# Minibinder edits against a bacterial polymerase nucleotidyl transferase domain-containing protein

Target, a bacterial polymerase nucleotidyl transferase domain-containing protein: MYKLCRVDIEQSGKIYEQLRELANLLKSEHKVNKVYLYGSFARGDFNEGSDIDLIIVGEFQGKMPQRIKKIFDLTSLPVEPLVYTEAEFEQMKQRPFLKQVLATAKEL

Starting minibinder: MVEFSVLMPDVIDPESENGRELLELLKKAKTPKEKLKVIKEFAKKRGLPAPVKLFFDDEGYIEYIKFKFKVKVEDRPKILDKLEDIFDKELQ

Modelled complex:
Amino acid sequence: MYKLCRVDIEQSGKIYEQLRELANLLKSEHKVNKVYLYGSFARGDFNEGSDIDLIIVGEFQGKMPQRIKKIFDLTSLPVEPLVYTEAEFEQMKQRPFLKQVLATAKEL
Amino acid sequence: MVEFSVLMPDVIDPESENGRELLELLKKAKTPKEKLKVIKEFAKKRGLPAPVKLFFDDEGYIEYIKFKFKVKVEDRPKILDKLEDIFDKELQ
């Protein structure tokens, strides 16, 4: 749980605004095509200890840890990003995990 | 100190020696709870981070592995570097 920017339920509208700002930054400056919100924040049943579940699709190199590192440099929100290239996303969206979570995900 | 989570896609290479060994141990585990225990013990013996949760495909194979860490916020990049190095050297 990140103490830097712990989610405050009473200010949840500000969190969604911050997430839209992050998605816009990623798309405009970091070659990202799509950002999805899933999990408790997409459903609206999060609590103060919840991670913010994101799927980020764009032009990326390297493996998942290095991609996540780049996302952490851009936000203080307690995000748990999955970061795919477009090719990886097209392949993985047919598999059970993404198929399930994308069914109720919200595109940012 | 902060907690953060990392969700990793399946990085177990069935062609590597360690990946092959882990997959054989996982075949013997019958339930998701047992499989998580197998991976935790495997990681502990090798000084690797232990996962907290597994996600499975329709055939029962691991699709994603979740880790959780408690570190200073400035140390998160170091943990991510360690994870990449470990998976490159131990399971790939």

All structures, and all gains, losses and neutral effects, were computed rather than measured.

## The binder's sheet and nearby contacts

Step 1, D58->F in the binder, was flagged as probably neutral for predicted affinity against the starting design, which remained the reference. In a binder loop, D58 had rested against target P96, and the phenylalanine reached target R95 as well. That extra contact brought no evident benefit.

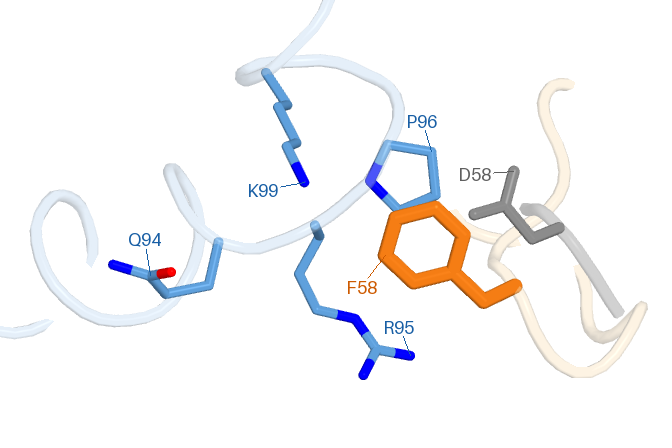
D58->F near target R95 and P96, with the old side chain gray, the new one orange and target residues blue. Throughout, dashed lines are the polar contacts of just the one model drawn; the discussion ignores those that don't recur across predictions.

In step 2, F4->L was predicted to leave binding about unchanged and was not kept. Both side chains lay against target F72 from the binder's first strand, and binder S5 gained a hydrogen bond to target E80. An aromatic ring seemed dispensable at this hydrophobic contact.

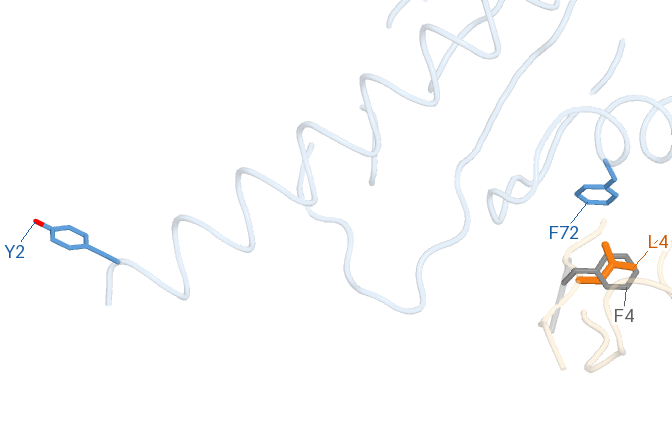
F4->L near target Y2 and F72.

With E3->I/E63->M/E84->K in step 3, predicted association was strongly disfavored, and the reference stood. The variant could not be placed reliably on the target. Binder E3 had made no steady contact, but E63, on the third strand, had formed a salt bridge with target R95 and a hydrogen bond to the target F97 backbone. Binder E84, on the third helix, had hydrogen-bonded to target Q66. Methionine cannot replace a carboxylate in such bonds, a plausible cost, though no edit was isolated.

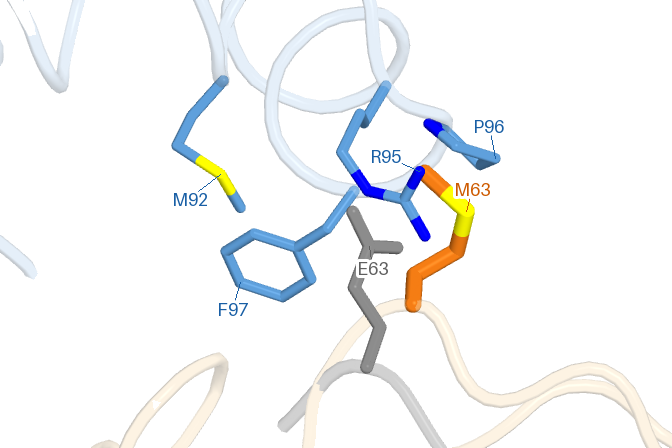
E63->M laid onto the earlier pose, near target R95 and F97.

The modeled complex in step 4 suggested that K66->R tightened binding, and this variant became the reference. The third-strand residue kept its salt bridge with target E80, while binder D88 lost its bridge to target K63. Arginine's broad guanidinium group may pair better with a carboxylate, although the contacts alone did not explain the gain.

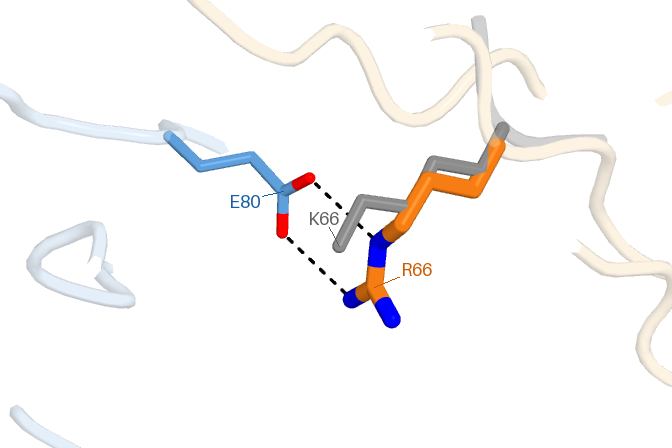
K66->R beside target E80.

## The third helix and adjoining positions

In step 5, the binder with E84->A was expected to match the reference, and the edit was not kept. Alanine still touched target P65 but gave up the packing and hydrogen bond with target Q66, suggesting that this bond contributed little.

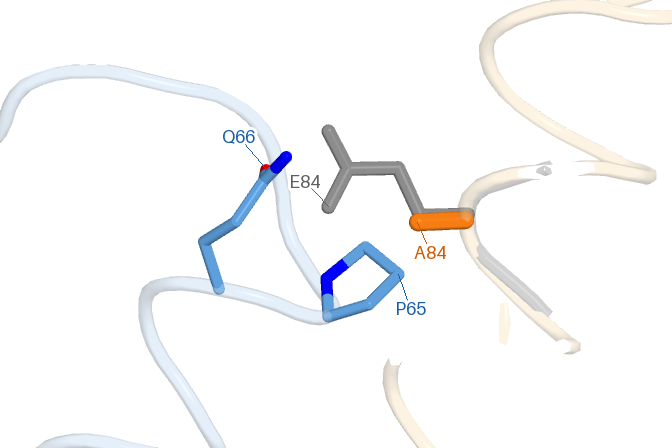
E84->A near target P65 and Q66.

Step 6, L7->A/R76->K/L80->M, was predicted to reduce affinity sharply and was dropped, with no dependable pose emerging. Binder L7, on the first strand, had covered target E80, L82 and F97. On the third helix, R76 had met target F72, and L80 had sat among target P65, I68, K69 and F72. Disturbing both largely hydrophobic patches together may have been too much.

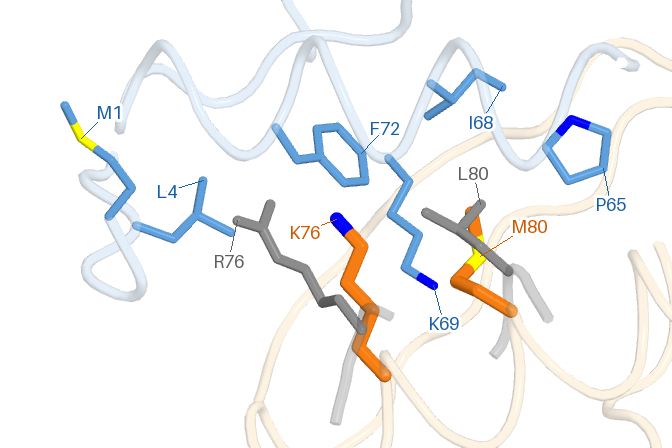
L80->M and R76->K laid onto the earlier pose, near target P65, I68, K69 and F72.

Step 7, K89->P, was flagged for a large predicted loss of affinity and was discarded. Neither residue, in the binder's C-terminal tail, touched the target steadily, and binder S5 and D88 even gained contacts. Proline may have constrained the tail unfavorably in this background, but the contacts offered no explanation.

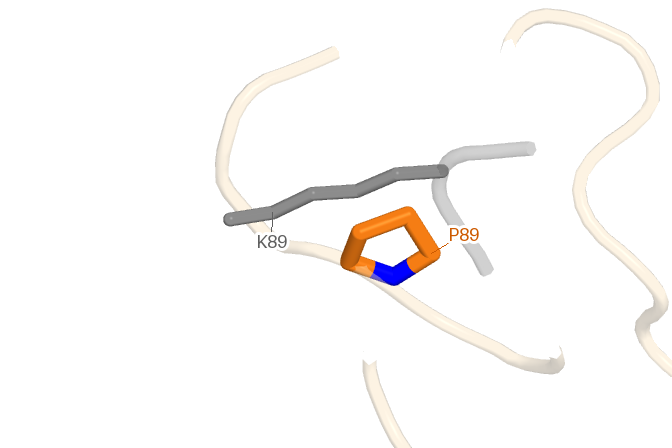
K89->P, with no target residue close enough to be drawn.

Against the reference, V6->Y/E63->Q/L83->Y in step 8 was predicted to give a much poorer binder and was set aside. Its placement on the target was uncertain. Binder V6 had only grazed target I68 and E80, as binder L83 had target P65. The tyrosines may have crowded the interface, and glutamine removed the charge that had paired with target R95. These effects could not be separated.

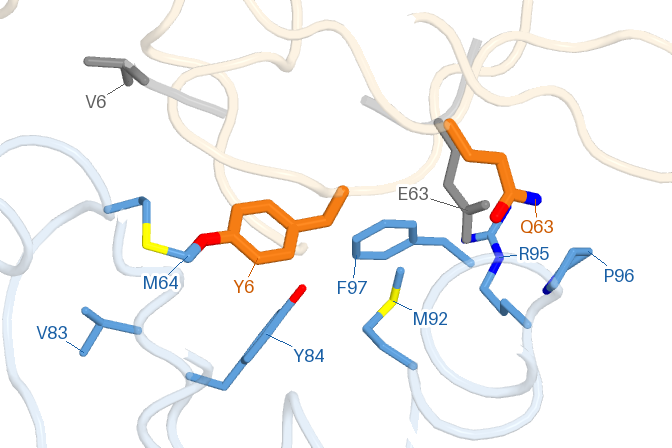
E63->Q and V6->Y, with target M64, Y84, R95 and F97.

## The C-terminal tail and other interface positions

For the binder carrying V38->A/D88->G/E90->L in step 9, predicted association was favored, making it the new reference. Binder E90 had lacked a steady partner, whereas L90 settled against target Y84 and E88. Binder G88 only brushed target K63, which now formed a salt bridge with binder D13. Position 38, in the second helix, stayed out of the interface. Leucine plausibly suited a spot where glutamate would face another acid, although the edits shared the credit.

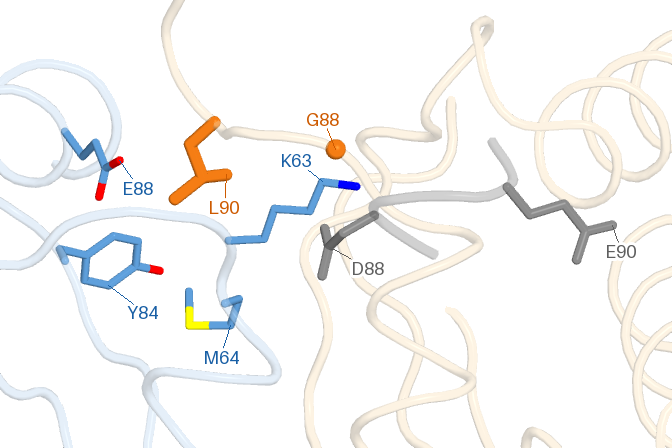
E90->L and D88->G near target K63, Y84 and E88, with the old binder laid onto the new pose.

In step 10, modeling suggested that L48->I/L83->F/K89->P did not appreciably change binding, so the reference stayed. Binder loop position 48 remained without a target contact, and F83 met target P65 as leucine had. Position 89 exchanged packing against target G62 for a glancing touch on target K63. Unlike in step 7, proline was tolerated, perhaps because the tail had changed or the accompanying edits compensated.

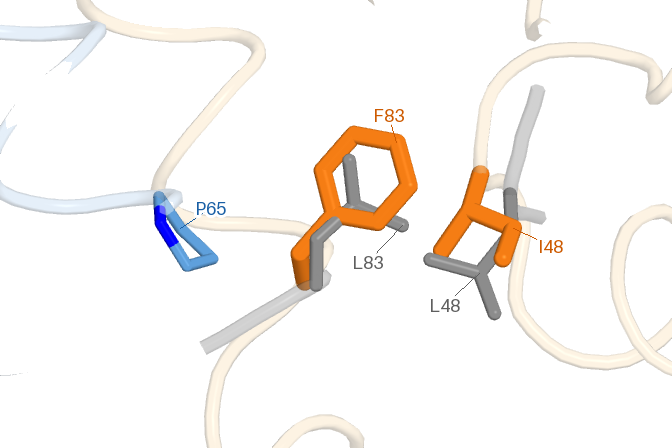
L83->F and L48->I, with target P65.

The binder with D81->E/G88->D/L90->E, step 11, was expected to fall far short of the reference and was not kept. On the third helix, D81 had hydrogen-bonded to target Q66 and paired with target K69, and the longer glutamate did neither. Binder E90 lost leucine's contacts with target Y84 and E88, position 88 still only skimmed target K63, and the binder D13 salt bridge disappeared. Restoring the acids may have dislodged the tail.

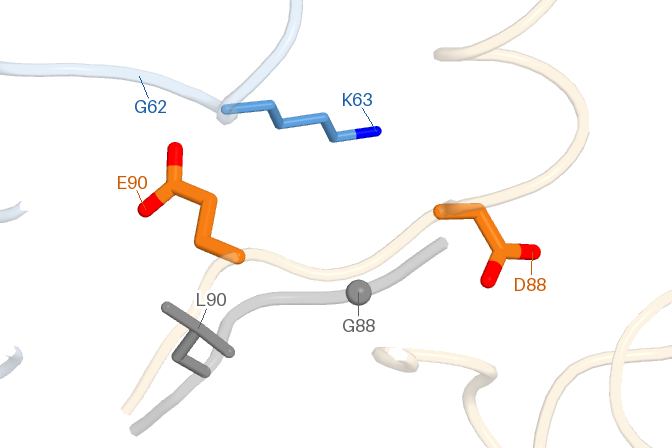
L90->E and G88->D near target G62 and K63, with the old binder laid onto the new pose.

In step 12, P9->I/R66->A/L90->E was predicted to reduce affinity greatly and was dropped. No trustworthy pose was found. Binder P9 had lain against target M64, R66 had paired with target E80, and L90 had held the tail against target Y84 and E88. Any of these changes could have contributed.

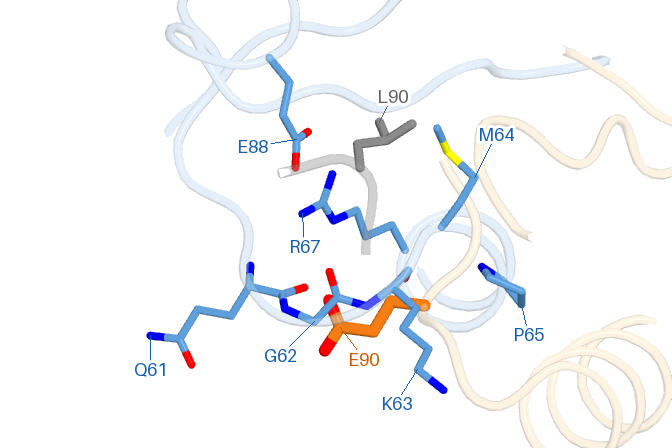
L90->E laid onto the earlier pose, near target K63, M64 and E88.

Step 13, A38->V/E84->M/L90->E, was flagged for a steep drop in predicted affinity and was discarded. Binder position 38 still had no target contact. M84 packed against target P65 and Q66 but lacked the hydrogen bonds that E84 had made to target K63 and Q66. Binder E90 again left target Y84 and E88, and the salt bridges from binder D13 to target K63 and binder K68 to target D51 were lost. Since position 84 had earlier tolerated alanine, losing L90 seemed the likelier cause.

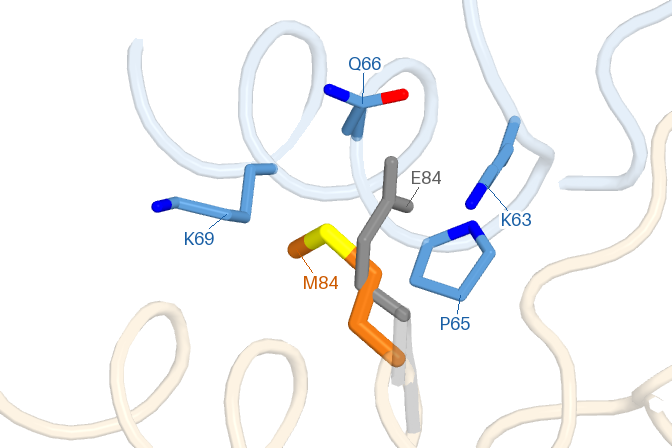
E84->M near target K63, P65 and Q66.

In step 14, D57->N/L83->M/L90->M was predicted to give a poorer binder than the reference and was not retained. The methionines preserved the leucines' contacts, and M90 also reached target M64. In a binder loop, N57 stayed against target P96 but lost the salt bridge to target R95, which binder E63 lost too. This pointed to charge pairing at R95 as the probable cost.

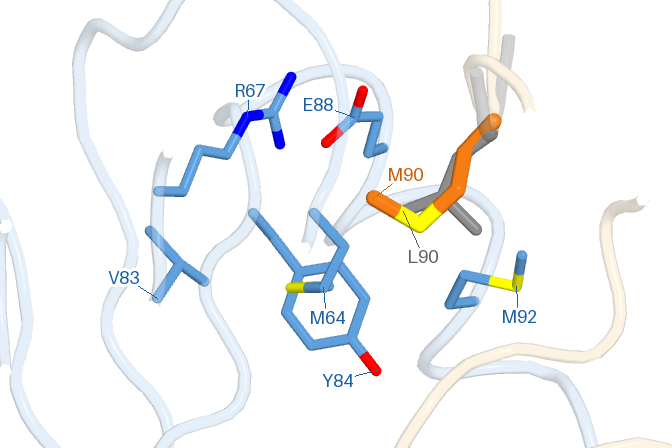
L90->M near target M64, Y84 and E88.

With E63->D/L90->E/L91->E in step 15, computed association was disfavored, and the reference held. The shorter binder D63 still paired with target R95 but no longer reached target F97. Binder L90 and L91 had together covered target Y84, A87 and E88, whereas the glutamates only grazed target G62 and K63. Repulsion from target E88 may have added to the lost packing.

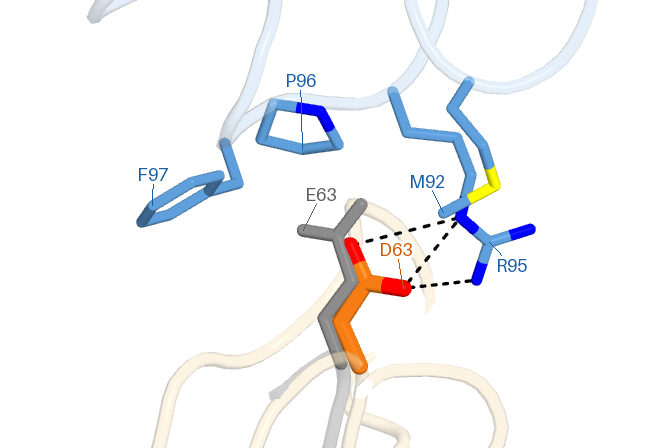
E63->D near target R95, P96 and F97.

## Packing against the target's helices

The modeled complex in step 16 suggested that F4->Y/D10->N/R76->L tightened binding, and all these edits entered the reference. Binder Y4 and L76 lay against target F72 like their predecessors, and loop position 10 made no steady contact before or after. Binder S5 regained a hydrogen bond to target D51, while L80 lost target I68 and F72, and D81 lost its salt bridge to target K69. Leucine may suit the nonpolar F72 ring better than charged arginine, but its share of the gain was not isolated.

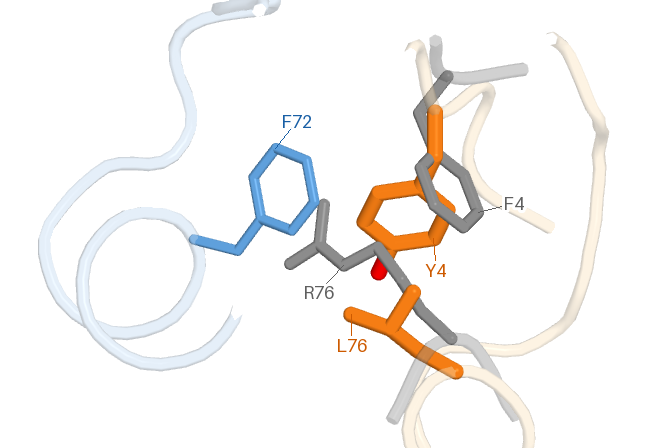
R76->L and F4->Y around target F72.

In step 17, the binder with L80->H was expected to underperform the reference by a wide margin and was dropped. Binder L80 had rested on target P65 and K69, and with histidine the complex could not be modeled confidently. A rigid, polar ring probably fitted poorly against this largely nonpolar face of the target helix.

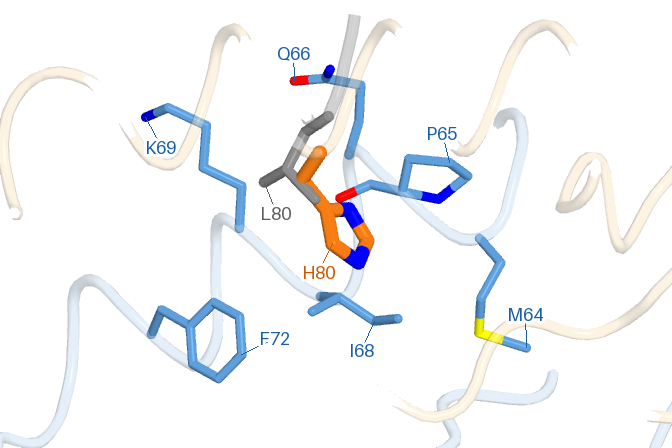
L80->H laid onto the earlier pose, near target P65, I68, K69 and F72.

Step 18, L91->I, was predicted to preserve affinity and was not carried forward. Both isomers packed the binder's tail against target A87, E88 and Q91, suggesting that exact branching mattered little there. Binder Y64 lost contact with target M92 at no evident cost.

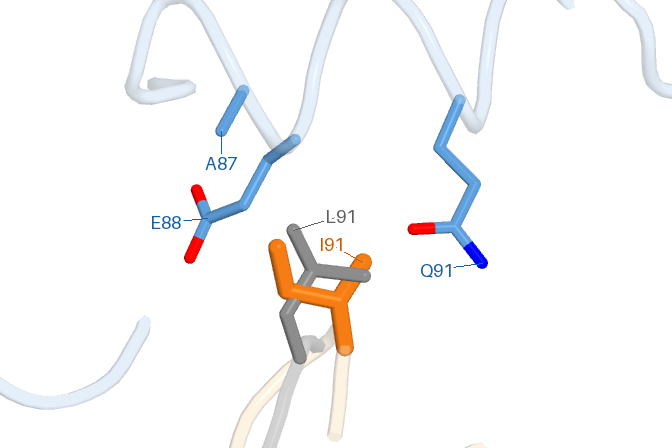
L91->I near target A87, E88 and Q91.

## The whole interface

The best design came from step 16 and was predicted to bind far better than the start. It carried F4->Y/D10->N/V38->A/K66->R/R76->L/D88->G/E90->L.

Final sequence: MVEYSVLMPNVIDPESENGRELLELLKKAKTPKEKLKAIKEFAKKRGLPAPVKLFFDDEGYIEYIRFKFKVKVEDLPKILDKLEDIFGKLLQ

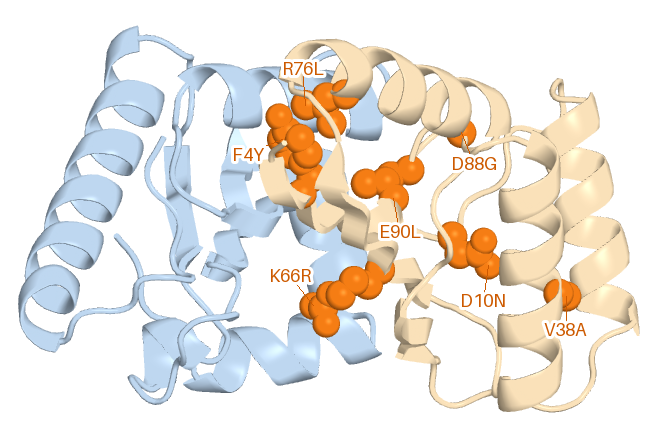
The final complex, with the target pale blue, the binder pale orange and side chains that differ from the start as orange spheres.

The predictions favored hydrophobic packing bordered by matched charges. Binder Y4, V6 and L76 covered target F72, while M8, P9, L80 and L83 met the target helix around M64 and P65. Binder L7, F55 and Y64 gathered on target F97. In the tail, nonpolar residues at 90 and 91 suited the target surface around Y84 and E88. The favored charges were aspartate at binder 57 and glutamate at 63 for target R95, and arginine at 66 for target E80. Binder D13 and K68 added salt bridges to target K63 and D51.

The predictions argued against histidine at binder 80 and, depending on context, proline at 89. On the less direct evidence of combined edits, they also disfavored acids at 90 and 91, neutralizing 57 or 63, and trimming 7 or 66 to alanine.